# Side-chain changes in a nanobody against a Haliscomenobacter sorting domain protein

The surface this nanobody covers is a patch of β-strands and neighbouring loops, with exposed aromatic side chains among polar and charged ones. It belongs to a secretion system C-terminal sorting domain-containing protein from Haliscomenobacter. All structures and binding effects here are model predictions, so experiments might show something different.

Target sequence: MELGEIYILTEERTAVLDVKSDKPQRVSLIVQDKLGTPCFEQQINLEKGSQTLQFPVEGLKPGSYFVWLHYGNLTKMVSFKVNTSKPLKPEPKKNFLLNVKFFSW

Starting nanobody: QVQLVESGGGLVQAGDSLRLSCAASGRTDSIIYMAWFRQAPGKEREFVAAISWDGSSTYYADSVRGRFTISKDNAKNTVNLRMNSLKSEDTAIYYCAALSIGDSSYDSGSLPILYWGQGTQVTVSS

Structure prediction before any mutation:
Amino acid sequence: MELGEIYILTEERTAVLDVKSDKPQRVSLIVQDKLGTPCFEQQINLEKGSQTLQFPVEGLKPGSYFVWLHYGNLTKMVSFKVNTSKPLKPEPKKNFLLNVKFFSW
Amino acid sequence: QVQLVESGGGLVQAGDSLRLSCAASGRTDSIIYMAWFRQAPGKEREFVAAISWDGSSTYYADSVRGRFTISKDNAKNTVNLRMNSLKSEDTAIYYCAALSIGDSSYDSGSLPILYWGQGTQVTVSS
């Protein structure tokens, strides 16, 4: 599994992560703050090939964060920052993922 | 349901090396990664290093990259942090952490649980 960098669609308050999977597989996407506190988790079914994952950052305070992708007994991590603010130009108008935590969301 | 016990802290001189160990017990089958964090007096806790539970992926804070090495003994459920070229800025309490999905996280929708050890003091003198 190959991970791209995370970038923020600031107007949509959405983080974007490109992934390339060599097979269909279920992954856990886990976001933690810089102190290690879990912020949220979602289960995602990946297909083979390149695909784009999106997750909300609206409730996250400015700062650094870790994103962990866990699949089988493997784990990949990438970090990103939520900035304090910038005025921004319009971004592409779609691609919001719902919170997919099965029972508590 | 996961217990973590750190060992190996102590007082050393700048430039020295030190090895920390963290033994995991309990429900270790649900651990997805283990990590080290540290907290210096008057500062927030900060990430140091992490290793995936299978030992194949390692991650480091920029402040320690090239000096510290995280490793895992899969047979013993033990994670080690070898700290080389220690500086006074490395003085802190070092905490072992484990992120666990738990037995029924997938079925119950619960957030993953981060377990902490009690910490081990590392002091680097001039």

Numbering runs sequentially along each chain rather than following an antibody scheme. Each change is made in the binder, on the running best, which at first is the starting nanobody.

## S57D

S57, in CDR2, hydrogen-bonds to the backbone of target T75. Here S57D keeps predicted binding steady. The aspartate trades that bond for a salt bridge with target K76, probably an even exchange, and the serine stays.

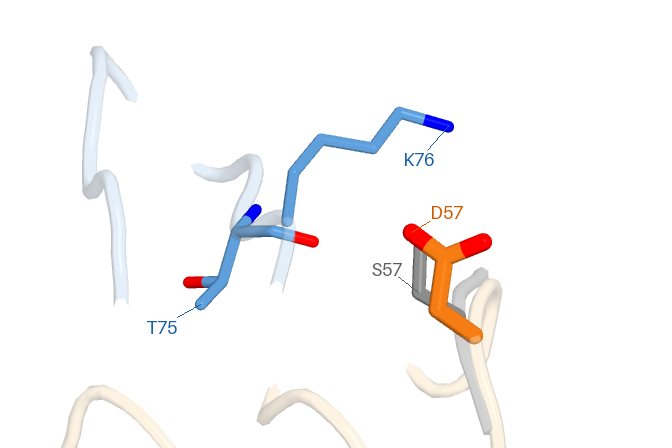
S57D beside target T75 and K76, with the old side chain gray, the new one orange and target residues blue. Only one of the repeated predictions is pictured each time, with dashes for its possible hydrogen bonds; the discussion ignores those that don't recur across predictions.

## L114Q

L114, in CDR3, lies against G36 in a target loop. The L114Q variant, set against the running best, is predicted to be a stronger binder, and the change is kept. The glutamine only grazes target Q32, G36 and P38, so contacts explain little, though an amide may suit the exposed backbone here better than leucine does.

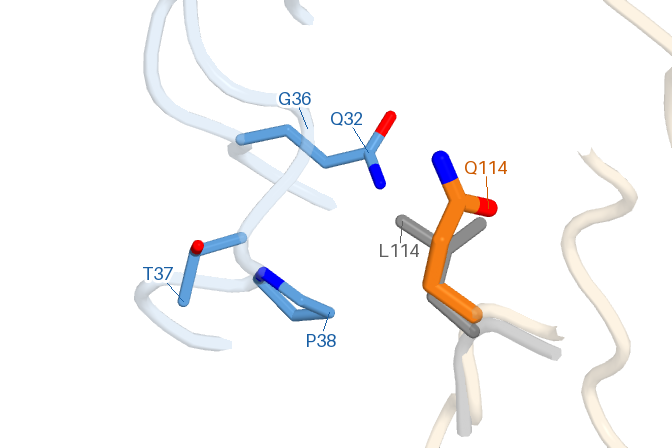
L114Q with target Q32, G36, T37 and P38.

## G109S

G109, in CDR3, has no lasting contact with the target. According to the prediction, the G109S variant binds no differently from the running best. Serine finds no partner either, and although binder Q114 settles against target P38, the change is not kept.

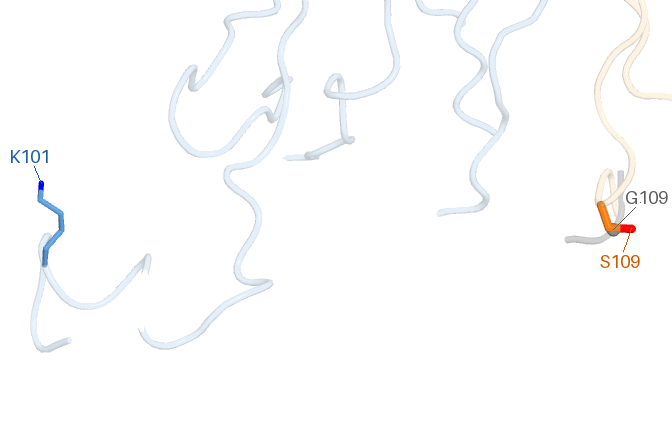
G109S with target K101.

## D107M

D107 is another CDR3 residue without a stable target contact. Here D107M leaves modelled binding steady and is dropped. The methionine is equally unengaged, so its hydrophobic side chain presumably has nothing to bury itself against.

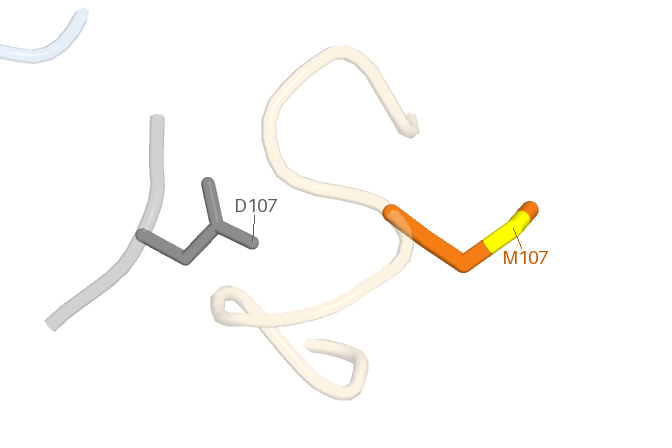
D107M, with the old binder overlaid on the new pose and no target residue near enough to draw.

## Y33V

Y33, in CDR1, hydrogen-bonds to target Q32 and leans on both Q32 and W68. The Y33V variant is predicted to be a far stronger binder and becomes the running best. Valine sits against target W68 and T75, while binder L99 leaves target I30 and Q32 for W68. Binder Y59 and Q114 also pick up target K76 and P38, respectively. I suspect the tyrosine crowds the tryptophan, and removing its ring allows a closer fit worth more than the hydrogen bond.

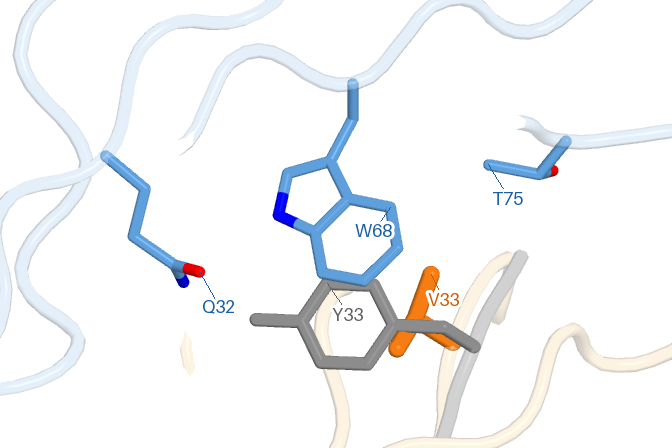
Y33V with target Q32, W68 and T75.

## I101L

I101, in CDR3, brushes target I30 and H70. According to the prediction, the I101L variant binds about as well as the running best. Leucine makes similarly light contact and also grazes target S28. The two isomers seem interchangeable here, and isoleucine remains.

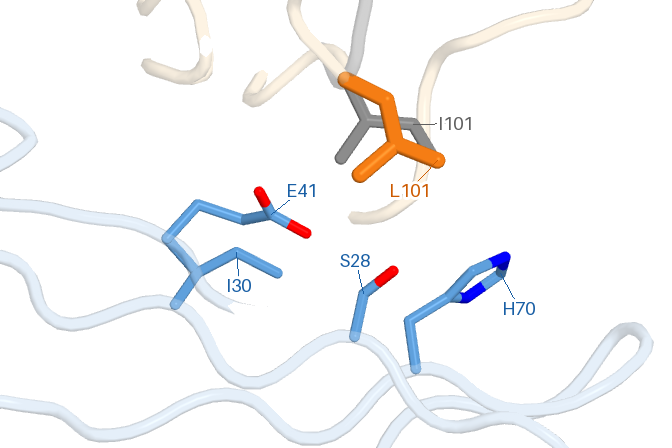
I101L with target S28, I30, E41 and H70.

## I101E

The same isoleucine, lightly touching target I30 and H70, now becomes glutamate. Here I101E sharply lowers predicted binding and is discarded. The glutamate meets and hydrogen-bonds to H70, and binder Q114 bonds to target Q32, but binder V33, Y59 and Q114 lose their packing with target T75, K76 and P38, respectively. A carboxylate near hydrophobic I30 and acidic E41 on the target probably costs more than the new bonds return.

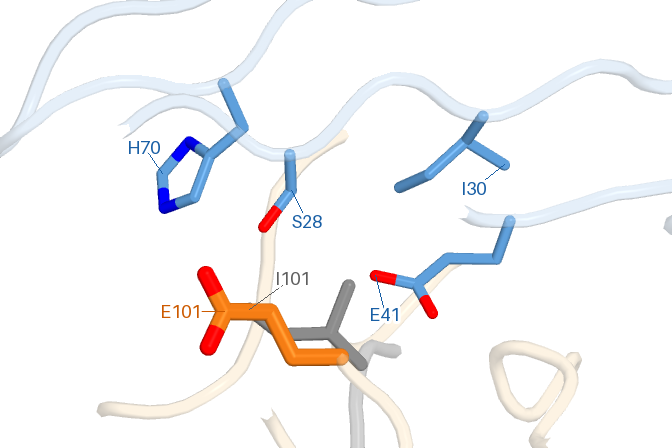
I101E with target S28, I30, E41 and H70.

## S57E

In the running best, S57 now only skims target T75 and K76. The S57E variant is computed to be a stronger binder and is carried forward. Glutamate lies along K76, where its length and complementary charge plausibly both help. Charge alone may not suffice, since aspartate brought no predicted gain, although that was in an earlier design.

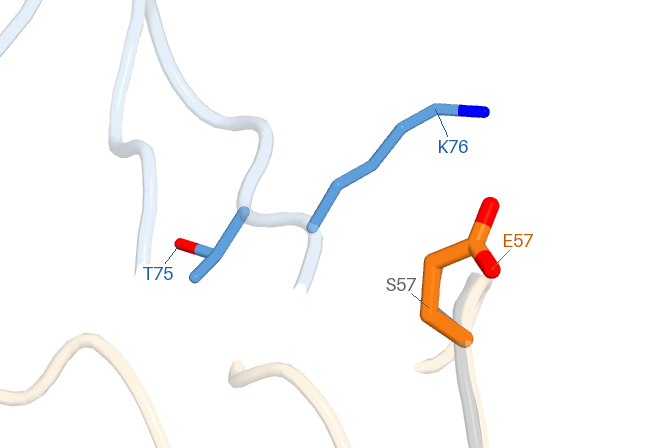
S57E with target T75 and K76.

## I32L

I32, in CDR1, rests against target H70. According to the prediction, the I32L variant binds worse than the running best, so isoleucine stays. Leucine reaches the same histidine, and the contacts do not explain the loss. Isoleucine's β-branched shape may simply fit better.

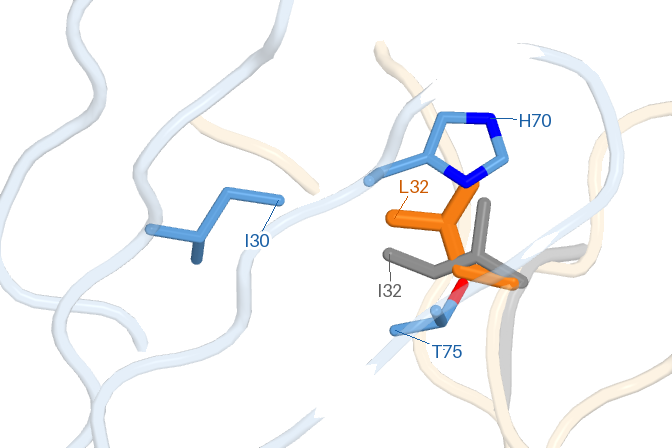
I32L with target I30, H70 and T75.

## S110R

S110, in CDR3, makes glancing contact with target E41. Here S110R keeps predicted binding level and is not adopted. Binder I101 gains contact with target I30, but the arginine stays at the fringe of E41 without a salt bridge, so its charge apparently adds little.

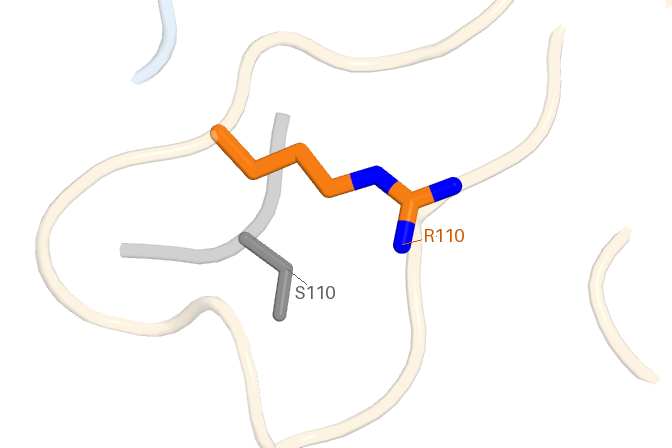
S110R, with the old binder overlaid on the new pose and no target residue within drawing range.

## Q114Y

Q114 by now hydrogen-bonds to the backbone of target G36 and rests on P38. The Q114Y variant is predicted to be a far weaker binder than the running best, which keeps its glutamine. Tyrosine bonds to target Q32 and lies against Q32 and G36, while binder L111 takes up P38. However, the backbone bond goes, and framework E44 and W116 lose their packing with target L35 and G36, respectively. The ring likely disturbs how this loop sits against the nanobody.

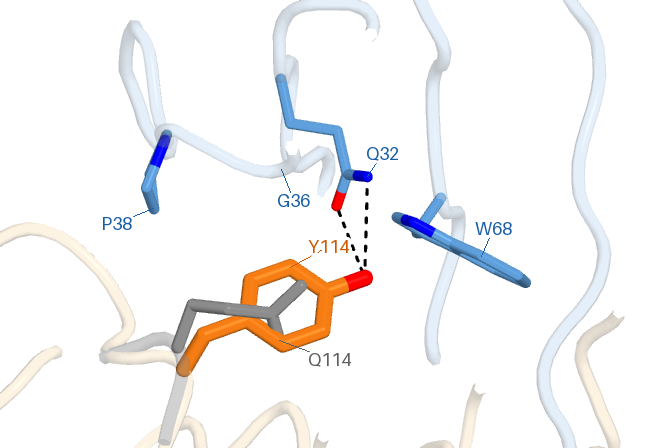
Q114Y with target Q32, G36, P38 and W68.

## D54Y

D54, in CDR2, lightly touches target N73 and L74. According to the prediction, the D54Y variant binds worse than the running best and is set aside. Tyrosine settles against N73 and binder S52 bonds to the target T75 backbone, but binder P112 loses target P38. The added bulk may shift the nanobody at the expense of CDR3.

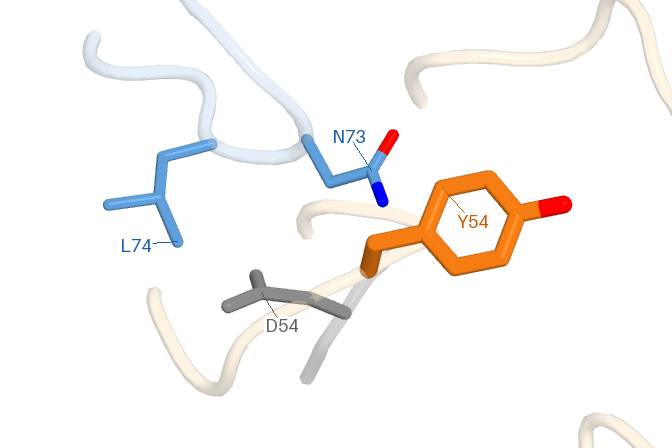
D54Y with target N73 and L74.

## Y59L

Y59, in CDR2, lies against target W68 and M77 and hydrogen-bonds to the M77 backbone. Here Y59L greatly lowers predicted binding, so tyrosine is retained. The variant cannot be placed reliably on the target, leaving no new contacts to interpret. Leucine lacks both the broad ring and the hydroxyl, and either loss could matter.

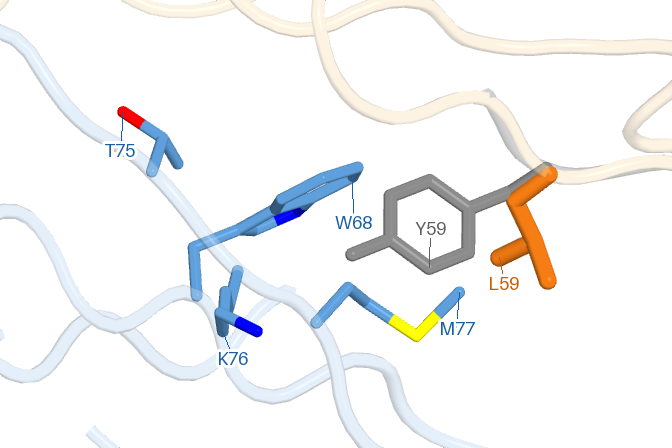
Y59L overlaid on the earlier design's pose, with target W68, T75, K76 and M77.

## A50V

A50, in CDR2, sits against target W68. The A50V variant, set against the running best, is a weaker binder in the model and is not kept. Valine reaches target F66 as well as W68, and binder S52, D54 and S56 gain contacts with target T75. Yet binder V33 loses T75, and framework E44 loses target L35 and its salt bridge to target K34. The extra methyl groups probably wedge the binder out of position.

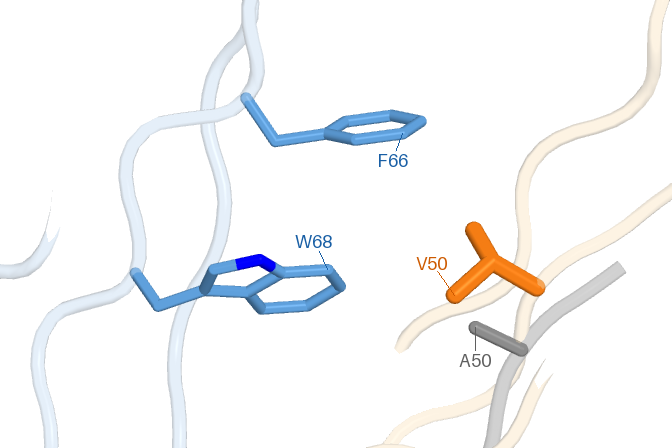
A50V with target F66 and W68.

## L111N

L111, in CDR3, has no persistent target contact in the running best. According to the prediction, the L111N variant binds no differently, and leucine stays. Asparagine is also without a partner, which likely explains why polarity matters so little here.

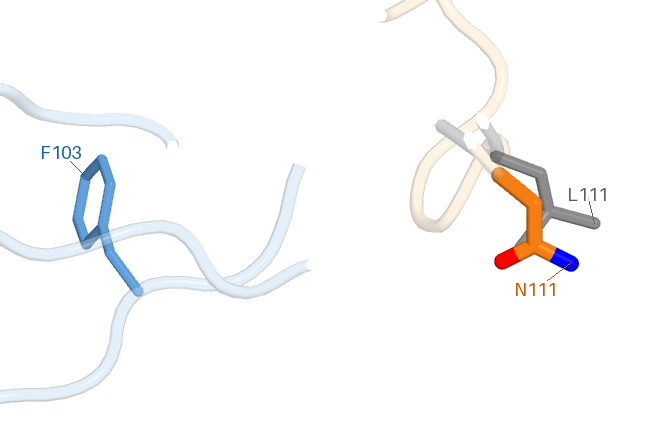
L111N with target F103.

## L99F

L99, in CDR3, nestles against target W68. Here L99F sharply lowers predicted binding and is dropped. Phenylalanine leaves W68 for target Q32 and G36. Binder I101 gains target I30, but binder Q114 loses its backbone bond to G36, and framework W116 loses contact with that glycine too. The ring seems too large for leucine's place and intrudes on the neighbouring loop.

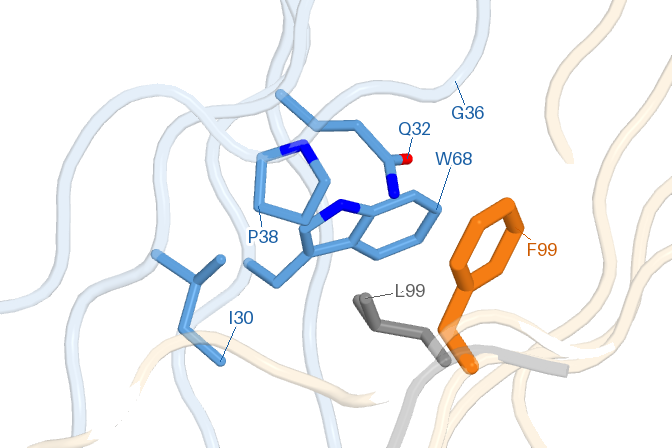
L99F with target I30, Q32, G36, P38 and W68.

## The resulting nanobody

The best design overall carries L114Q, Y33V and S57E. It is predicted to bind far better than the start, with a confidently modelled interface.

Final nanobody: QVQLVESGGGLVQAGDSLRLSCAASGRTDSIIVMAWFRQAPGKEREFVAAISWDGSETYYADSVRGRFTISKDNAKNTVNLRMNSLKSEDTAIYYCAALSIGDSSYDSGSLPIQYWGQGTQVTVSS

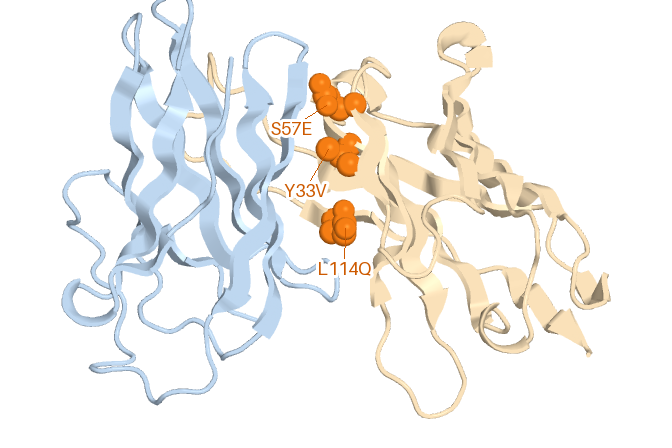
The final complex, with the target pale blue, the binder pale orange and the side chains that differ from the start as orange spheres.

## What this target wants

The predictions favor a close fit around target W68: compact valine at binder position 33, alanine at 50, leucine at 99, and tyrosine at 59, which also bonds to the target M77 backbone. Beside target H70 they favor isoleucine at 32 and either isoleucine or leucine at 101. Near target K76, they favor glutamate at 57.

At the target loop from K34 to P38, the preferred residue is glutamine at binder position 114. Framework F37, E44, R45 and W116 also hold this loop, while binder F47 covers target F66 and binder P112 spans target I30, P38 and E41. None of these supporting residues is varied, so their importance is inferred from contacts.

The models argue against aromatic rings at binder positions 33, 54, 99 and 114, added bulk at 50, glutamate at 101 and leucine at 32 or 59. The changes tried at 107 and 109 to 111 make little predicted difference. Above all, the predictions favor side chains that leave their neighbours well seated, since a new contact here often comes with the loss of others.